Side-chain swaps in a minibinder against aldose 1-epimerase

The target, aldose 1-epimerase from Bacillota (possibly one domain of it): MHDRQGALRDIVLGCDDAPAYERQTACLGGVPGRHANRIARGRFVLNGKTYQLAINNGENHLHGGPTGFHRRLWRAAVGENSLTFTRLSCDGEEGYPGNLLVSVRYTFDDECRLGIHYQALCDQDTVINLTNHSYFNLDGEDSESVEGQHLQIFADSFAENDAGCLPTGRIVSLDSEEGAPFDFREPTEIGKRLHEENIHLKNGSGYDHNYLLKKQPDGLCARAYSRSSGILLECRTSEPGMQLYTGNFLSTSNIVGKGGKSYADRAGFCLETQHYPNAMEHPEFPSVVLPAGELYDTTTEYHISLL

The starting binder, 65 residues long: MREKFERLYDQLKNSNKYLKAGARFLKDLIERGVDEEIIKILLKMIMRFAKKHGGFFEEFEEEFF

A model of the two together, with the target as the first chain:
């Protein structure tokens, strides 16, 4: 992306080669699956049957298990301005039911719109929740911190997490005292309230929370920008939720970044559009059940421009 | 293989909603240049649903499987 001065900036954190990506534990640029984020105790009931998944994060199941979609090999089809990744996730893979055929299509147009189209079909009822786990730094991937960058999120509330970062089912209003540090309804520096004494910030070691989106008519759910670079990022999605994650553990995630550089904590942020985490435990949340024969079909767009 | 897919798509797009969903996915993957191995996997899934919901595509099943 060219900044306000016409200089090129790489705004996405990453690695230089496949071995480096395999060693890191931050899910850099990945699509976790079948279920992004957590399932309580790795367990859910579907059609009267209990499924026990791997426990790979504290007491819970995270990002599809030890070998989730972001650690699997996918088939690639290369187009002029697109990449389509496809994969069969066989019945029983990481404990999930059904043979699931998944497609993730990336498109990049001349207006710097990165589109992501998720599609899937399964031969049995199953659970699915896909997202994009890219880390952005609008001052460049070699910048030390995103805390000075501005963020706007179109939401009035977020899902409460417990100390294990698991949604409890309680929804916290941004108008409440406990929710006020999470209020990005107006453009606000990411770091402005990040270090305050607050139970929700303590439980996440920063921001790591699902917002209940109140999207604009065109699907706009978030904006972020840097006054220094003049780069603006707009996120549009069909999804009901978005995880804001501020890279709270990047320095300890075994990352060898581009050019061999390491990343500090909060050197990037994620806008992970999704269904709400732990939704199988909370029937009031949008359902993550994909009925057999139905098409999973979600879209997210990151539009990059200048202020 | 594309010609065989187009004939199957024409049959599926006018069927019940479950087969229509599979046909839409099939059409998208073909248009996006997804390789034949993946397309055959999707076809097997669609044909299984066709049999389950009263559809019958025996001539295409023999042609592809």
């Amino acid at each position: 992306m060219h900044d306000r001065q016409g200089a090129l900036r790489d705004i996405v954190l990453g690695c230089d080669d496949a071995p480096a990506y395999e060693r890191q534990t931050a899910c850099l640029g990945g699509v976790p699956g079948r279920h992004a984020n957590r399932i309580a105790r790795g367990r859910f009931v579907l059609n009267g049957k209990t499924y026990q998944l791997a426990i790979n994060n504290g007491e819970n199941h995270l990002h599809g298990g030890p070998t989730g979609f972001h650690r699997r090999l996918w088939r690639a089809a290369v187009g002029e301005n697109s990449l389509t990744f496809t994969r069969l996730s066989c019945d029983g893979e990481e404990g999930y039911p059904g043979n699931l055929l998944v497609s993730v299509r990336y498109t990049f147009d001349d207006e710097c719109r990165l589109g992501i189209h998720y599609q899937a079909l399964c031969d049995q009822d199953t659970v699915i929740n896909l997202t994009n786990h890219s880390y952005f730094n609008l001052d460049g991937e070699d910048s030390e911190s995103v805390e000075g960058q501005h963020l706007q999120i179109f939401a009035d509330s977020f899902a409460e997490n417990d100390a294990g970062c698991l949604p409890t089912g309680r929804i916290v209003s941004l108008d409440s005292e406990e929710g006020a540090p999470f209020d990005f309804r107006e453009p606000t520096e990411i770091g402005k309230r990040l270090h305050e004494e607050n139970i929700h910030l303590k439980n996440g070691s920063g921001y790591d929370h699902n917002y209940l989106l109140k999207k604009q008519p065109d699907g706009l759910c978030a904006r972020a920008y840097s006054r220094s670079s003049g780069i603006l990022l707009e996120c549009r999605t069909s999804e009901p939720g978005m995880q804001l994650y501020t890279g709270n553990f990047l320095s300890t995630s075994n990352i060898v970044g581009k050019g061999g550089k390491s990343y500090a904590d909060r050197a990037g942020f994620c806008l992970e559009t999704q269904h709400y985490p732990n939704a199988m435990e909370h029937p009031e949340f949008p359902s993550v059940v994909l009925p057999a024969g139905e098409l999973y079909d979600t879209t997210t767009e990151y539009h990059i421009s200048l202020l | 293989m594309r010609e065989k897919f187009e004939r199957l798509y024409d049959q599926l797009k006018n069927s019940n909603k479950y087969l229509k969903a599979g046909a839409r996915f099939l059409k998208d993957l073909i248009e996006r240049g997804v390789d034949e191995e993946i397309i055959k996997i999707l076809l097997k899934m669609i044909m299984r649903f066709a049999k389950k919901h009263g559809g019958f595509f025996e001539e295409f099943e023999e042609e592809f499987f």

The site was a set of target strands and neighboring loops, where the leucines L88, L101, L121 and L295 lay among polar residues such as S103 and Q119 and the charged R75 and D123. The binder met it with helices 2 and 3 and the loop between them. All structures and outcomes here were predictions, with no measurements behind them. Each mutant was made from and compared with the template, meaning the best design up to that point.

The first swap was F25Y in helix 2, where the phenylalanine lay against target L101, S103, Q119, A120, L121 and L295. It was predicted to be neutral, and the template stayed as it was. Tyrosine kept those contacts and added hydrogen bonds to the target backbone at L101, S103 and Q119. These may only have repaid the cost of taking the hydroxyl out of water.

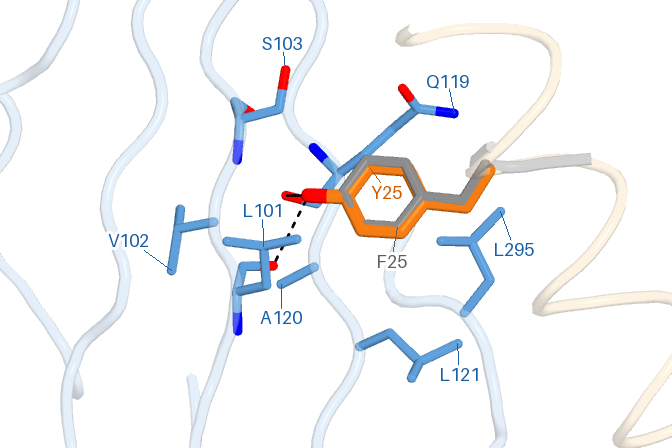
F25Y near target L101, S103 and Q119, with the old side chain gray, the new one orange and target residues blue. These views use one predicted model apiece and draw its polar contacts as dashes; the text follows the consensus of the predictions, so the two can differ.

L42W replaced a helix 3 leucine that touched target L101. The mutant was far inferior by the score. It could not be placed reliably on the target, perhaps because the bulky indole did not fit the space a leucine had filled.

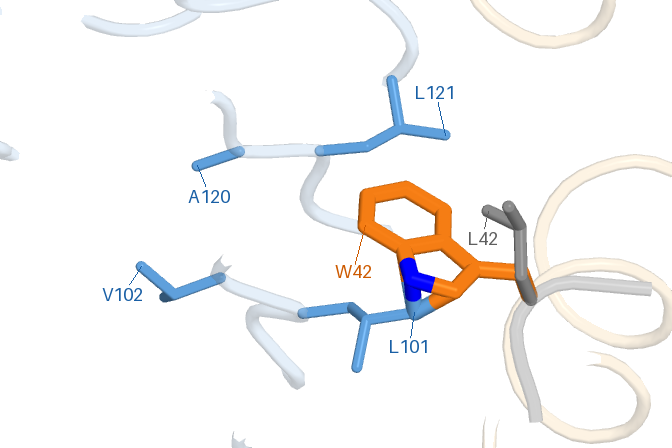
L42W beside target L101 and L121.

I38M changed a helix 3 isoleucine resting on target R75, T86 and L101. Predicted binding was about the same, and the swap was not kept. Methionine traded target L101 for R87 and held the other contacts, which suggested some tolerance in the shape of this nonpolar side chain.

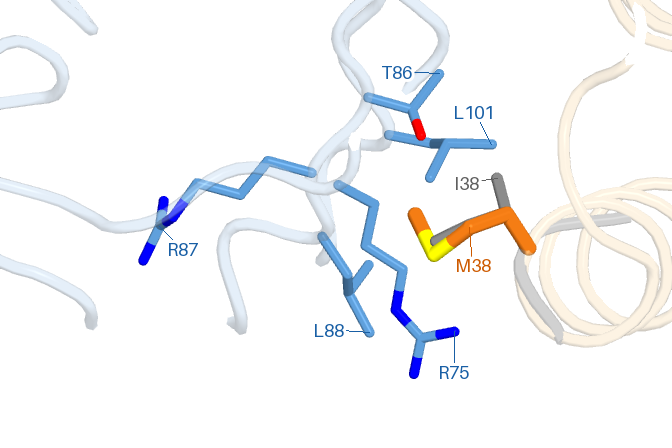
I38M with target R75, T86, R87 and L101.

The next mutant combined F25Y, K40L, F49I and F56N. Binder F25 sat on the patch around target L121, and binder F49 touched target D123, A292 and G293, while K40 and F56 had no lasting contact. The combination was predicted to bind more tightly and became the template. Y25 again formed its backbone hydrogen bonds, and the smaller I49 retained target D123 and G293. L40 and N56 stayed off the interface. Since F25Y alone had been neutral, the gain probably involved the other swaps, but none could be singled out.

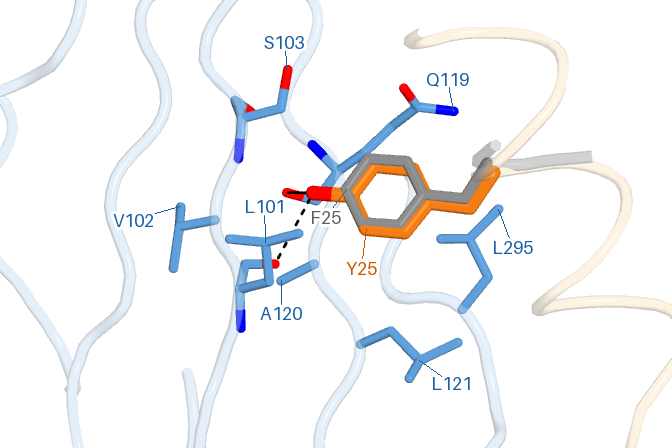
F25Y in the combined mutant, with target L101, S103, Q119 and L121.

Y25P removed the tyrosine that covered target S103, Q119, A120, L121 and L295 and bonded to the strand backbone. It was predicted to be strongly deleterious. Proline reached only target L295. Losing the ring was a likely cause, and proline, which lacks a backbone amide hydrogen, may also have disturbed helix 2.

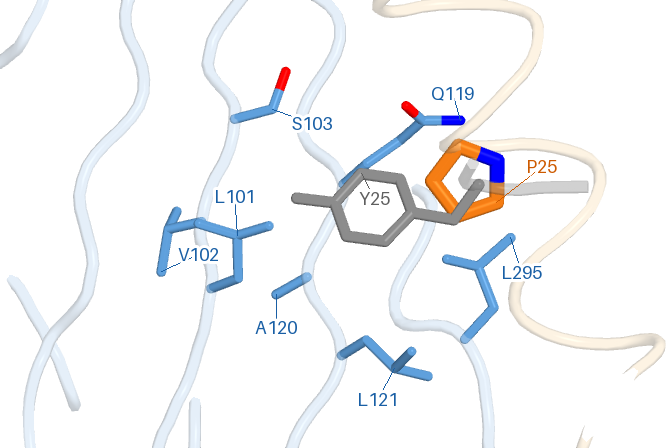
Y25P facing target Q119, L121 and L295.

Y25N put a small amide in place of the same tyrosine, with its packing and its bonds to target L101, S103 and Q119. Binding was predicted to be much weaker, and no dependable bound arrangement emerged. Hydrogen-bonding capacity apparently could not replace the reach and broad surface of a ring.

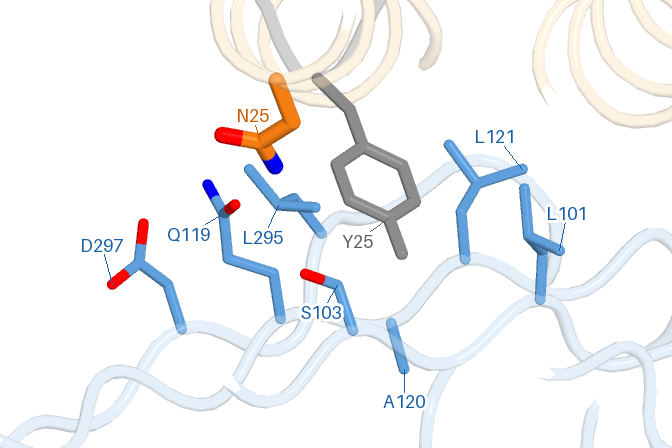
Y25N laid onto the template's pose, near target L101, S103 and Q119.

M45V shortened a helix 3 side chain that contacted target L101, L121 and C122. This mutant was superior by the score and took over as the template. Valine kept target L121 and C122. Elsewhere, binder Y25 gained a further hydrogen bond to target S103, I38 regained target R75, and R48 settled against target D123. The compact side chain may have let its neighbors sit closer.

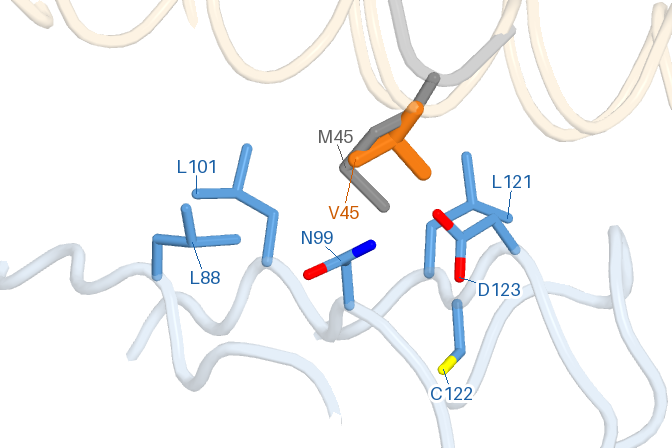
M45V among target L101, L121 and C122.

R32Y, I38M, L40I and I41D came together. Binder R32 had hydrogen-bonded to target H117 and Q119 while lying against the like-charged R105. Binder I38 touched target R75, T86 and L101, I41 touched target L88, and L40 made no steady contact. The set was predicted to be deleterious. Y32 lay on target T84 and R105 without the hydrogen bonds, M38 again shifted to target R87, and D41 put a charge against target L88. Binder Y18 also lost its contacts. These costs may have outweighed any relief of charge repulsion, though the blame could not be divided.

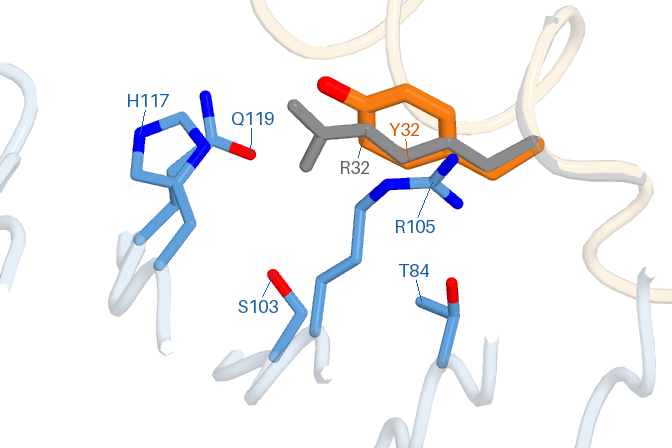
R32Y with target T84, R105, H117 and Q119.

Y18K exchanged a helix 2 tyrosine lying on the target loop at G293 and E294. The mutant was predicted to bind more weakly. Lysine kept target G293 and hydrogen-bonded to the backbone of A292, but lost E294. A flat ring probably covered this loop better than a flexible chain did.

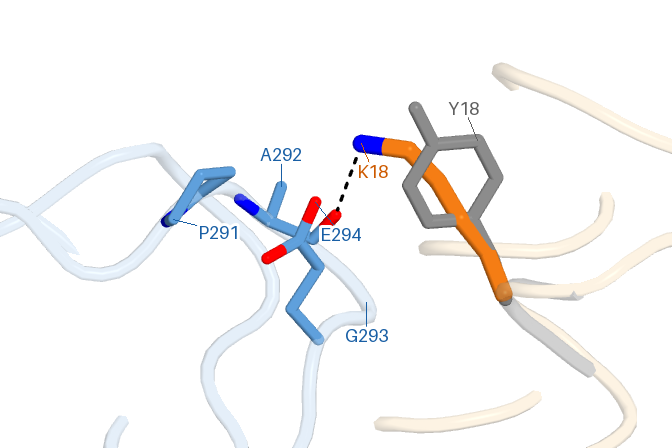
Y18K beside target A292, G293 and E294.

I39L altered a helix 3 residue with no persistent target contact. By the score, the result was inferior. Leucine made no steady contact either, so the interface did not explain the loss.

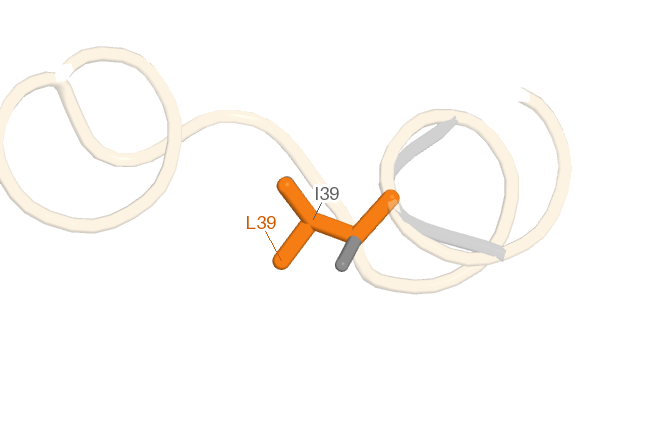
I39L, with no target residue close enough to be drawn.

Y25A cut back to a methyl group the tyrosine that spanned target L101, S103, Q119, A120, L121 and L295. Much weaker binding was predicted, with no trustworthy placement on the target. Alanine suits helices well, so this result pointed to the missing ring more than to a damaged helix.

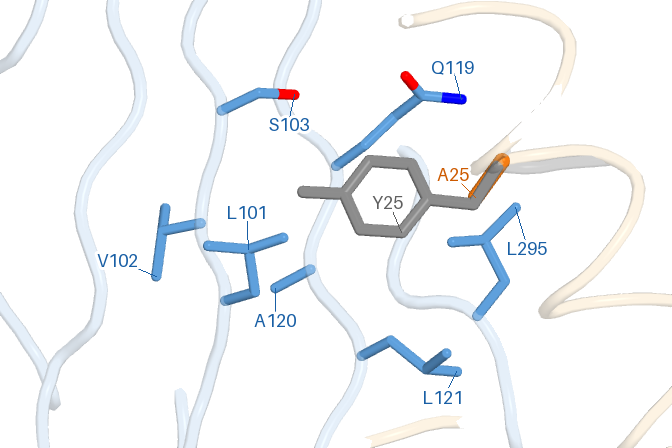
Y25A laid onto the template's pose, near target S103, Q119 and L121.

Another mutant carried A21L, D35E, E37Q and I41W. Binder A21 had grazed target G293 and L295, D35 and E37 formed salt bridges with target R75, and I41 met target L88. It proved far inferior by the score. E35 kept its salt bridge, but the neutral Q37 only brushed target R75, which W41 now touched along with L88. L21 made only light contact, and hydrogen bonds from binder Y25 to target L101 and from binder D28 to target Q119 disappeared. Lost charge pairing and added bulk could both have contributed.

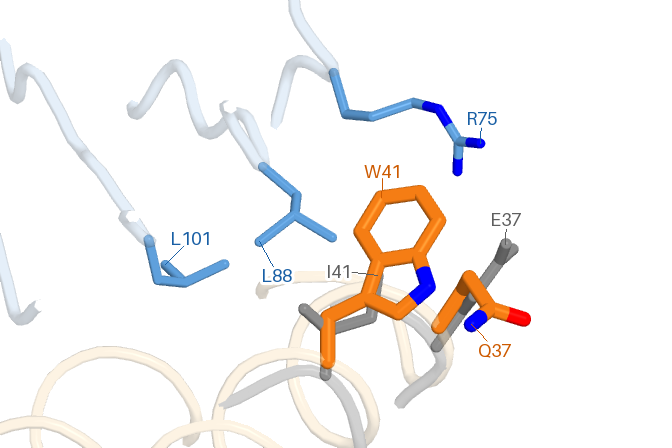
I41W and E37Q with target R75, L88 and L101.

A21L was then made alone, at the helix 2 alanine that skimmed target G293 and L295. The swap was predicted to be deleterious. Yet leucine pressed against target E294 and L295, and binder K17 gained a salt bridge to target E294. The added contacts did not account for the outcome, though a larger residue may have shifted the helix unfavorably.

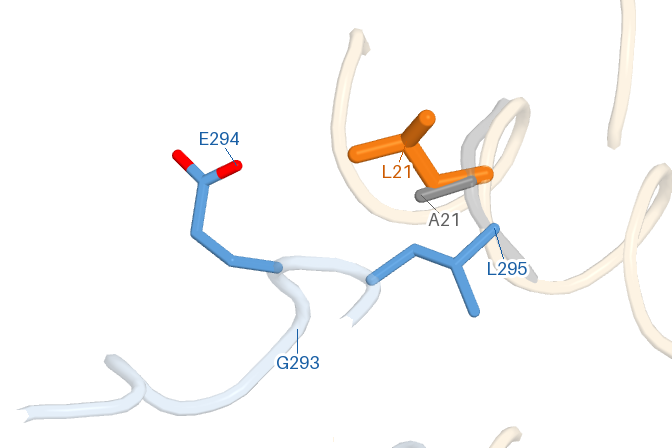
A21L next to target G293, E294 and L295.

A21K, G33V, E37I and I49K were introduced at once. Binder A21 had lightly touched target G293 and L295, as the loop residue G33 had target A77. Binder E37 paired with target R75, and I49 rested on target L121, D123 and G293. The mutant was predicted to bind far more weakly, and its position on the target was uncertain. A removed salt bridge, a stiffer loop and new charges at nonpolar positions were all plausible causes.

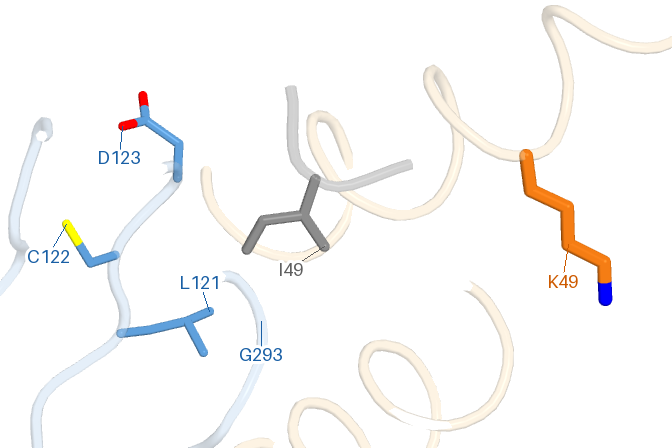
I49K laid onto the template's pose, near target L121, D123 and G293.

H53N replaced a helix 3 histidine in marginal contact with target A292. It was inferior to the template by the score. Asparagine had no steady target contact, but so small a change at the interface left the reason unclear.

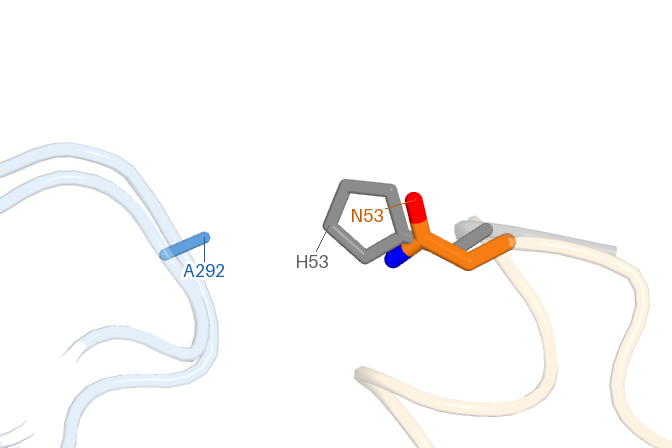
H53N near target A292.

The best design overall was the template established by M45V, which also carried F25Y, K40L, F49I and F56N. It was far superior to the start by the score, and its interface was predicted with confidence.

Its sequence: MREKFERLYDQLKNSNKYLKAGARYLKDLIERGVDEEIILILLKVIMRIAKKHGGNFEEFEEEFF

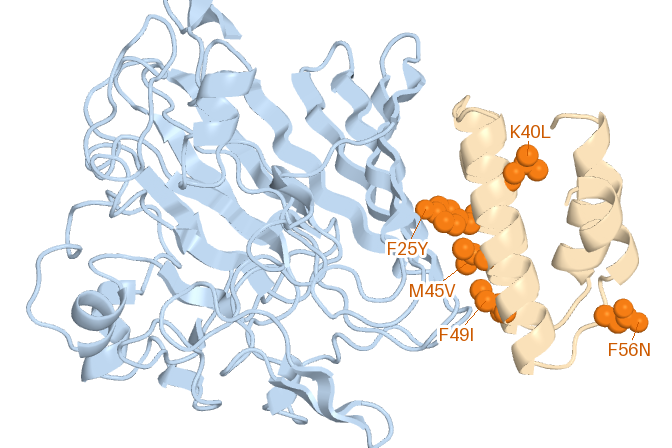
The final complex, with the target pale blue, the binder pale orange and side chains that differ from the start as orange spheres.

The predictions favored, above all, an aromatic ring at binder position 25, over target L101, S103, Q119 and L121. Phenylalanine and tyrosine were comparable, whereas proline, asparagine and alanine were strongly disfavored. Along helix 3 they favored moderate or compact nonpolar side chains against the target's leucines, with leucine over tryptophan at 42 and valine over methionine at 45, accompanied by isoleucines at 38, 41 and 49. Near the target loop around G293, they preferred binder Y18, A21 and H53 to the replacements tried.

The favored design also kept acidic D35 and E37 opposite target R75, R48 opposite target D123, and D28 and R32 bonded to target Q119, although none of these binder residues was tested alone. The predictions argued against losing the ring at 25, adding bulk at 21 or 42, and assuming that a residue off the interface, such as binder I39, could be changed freely.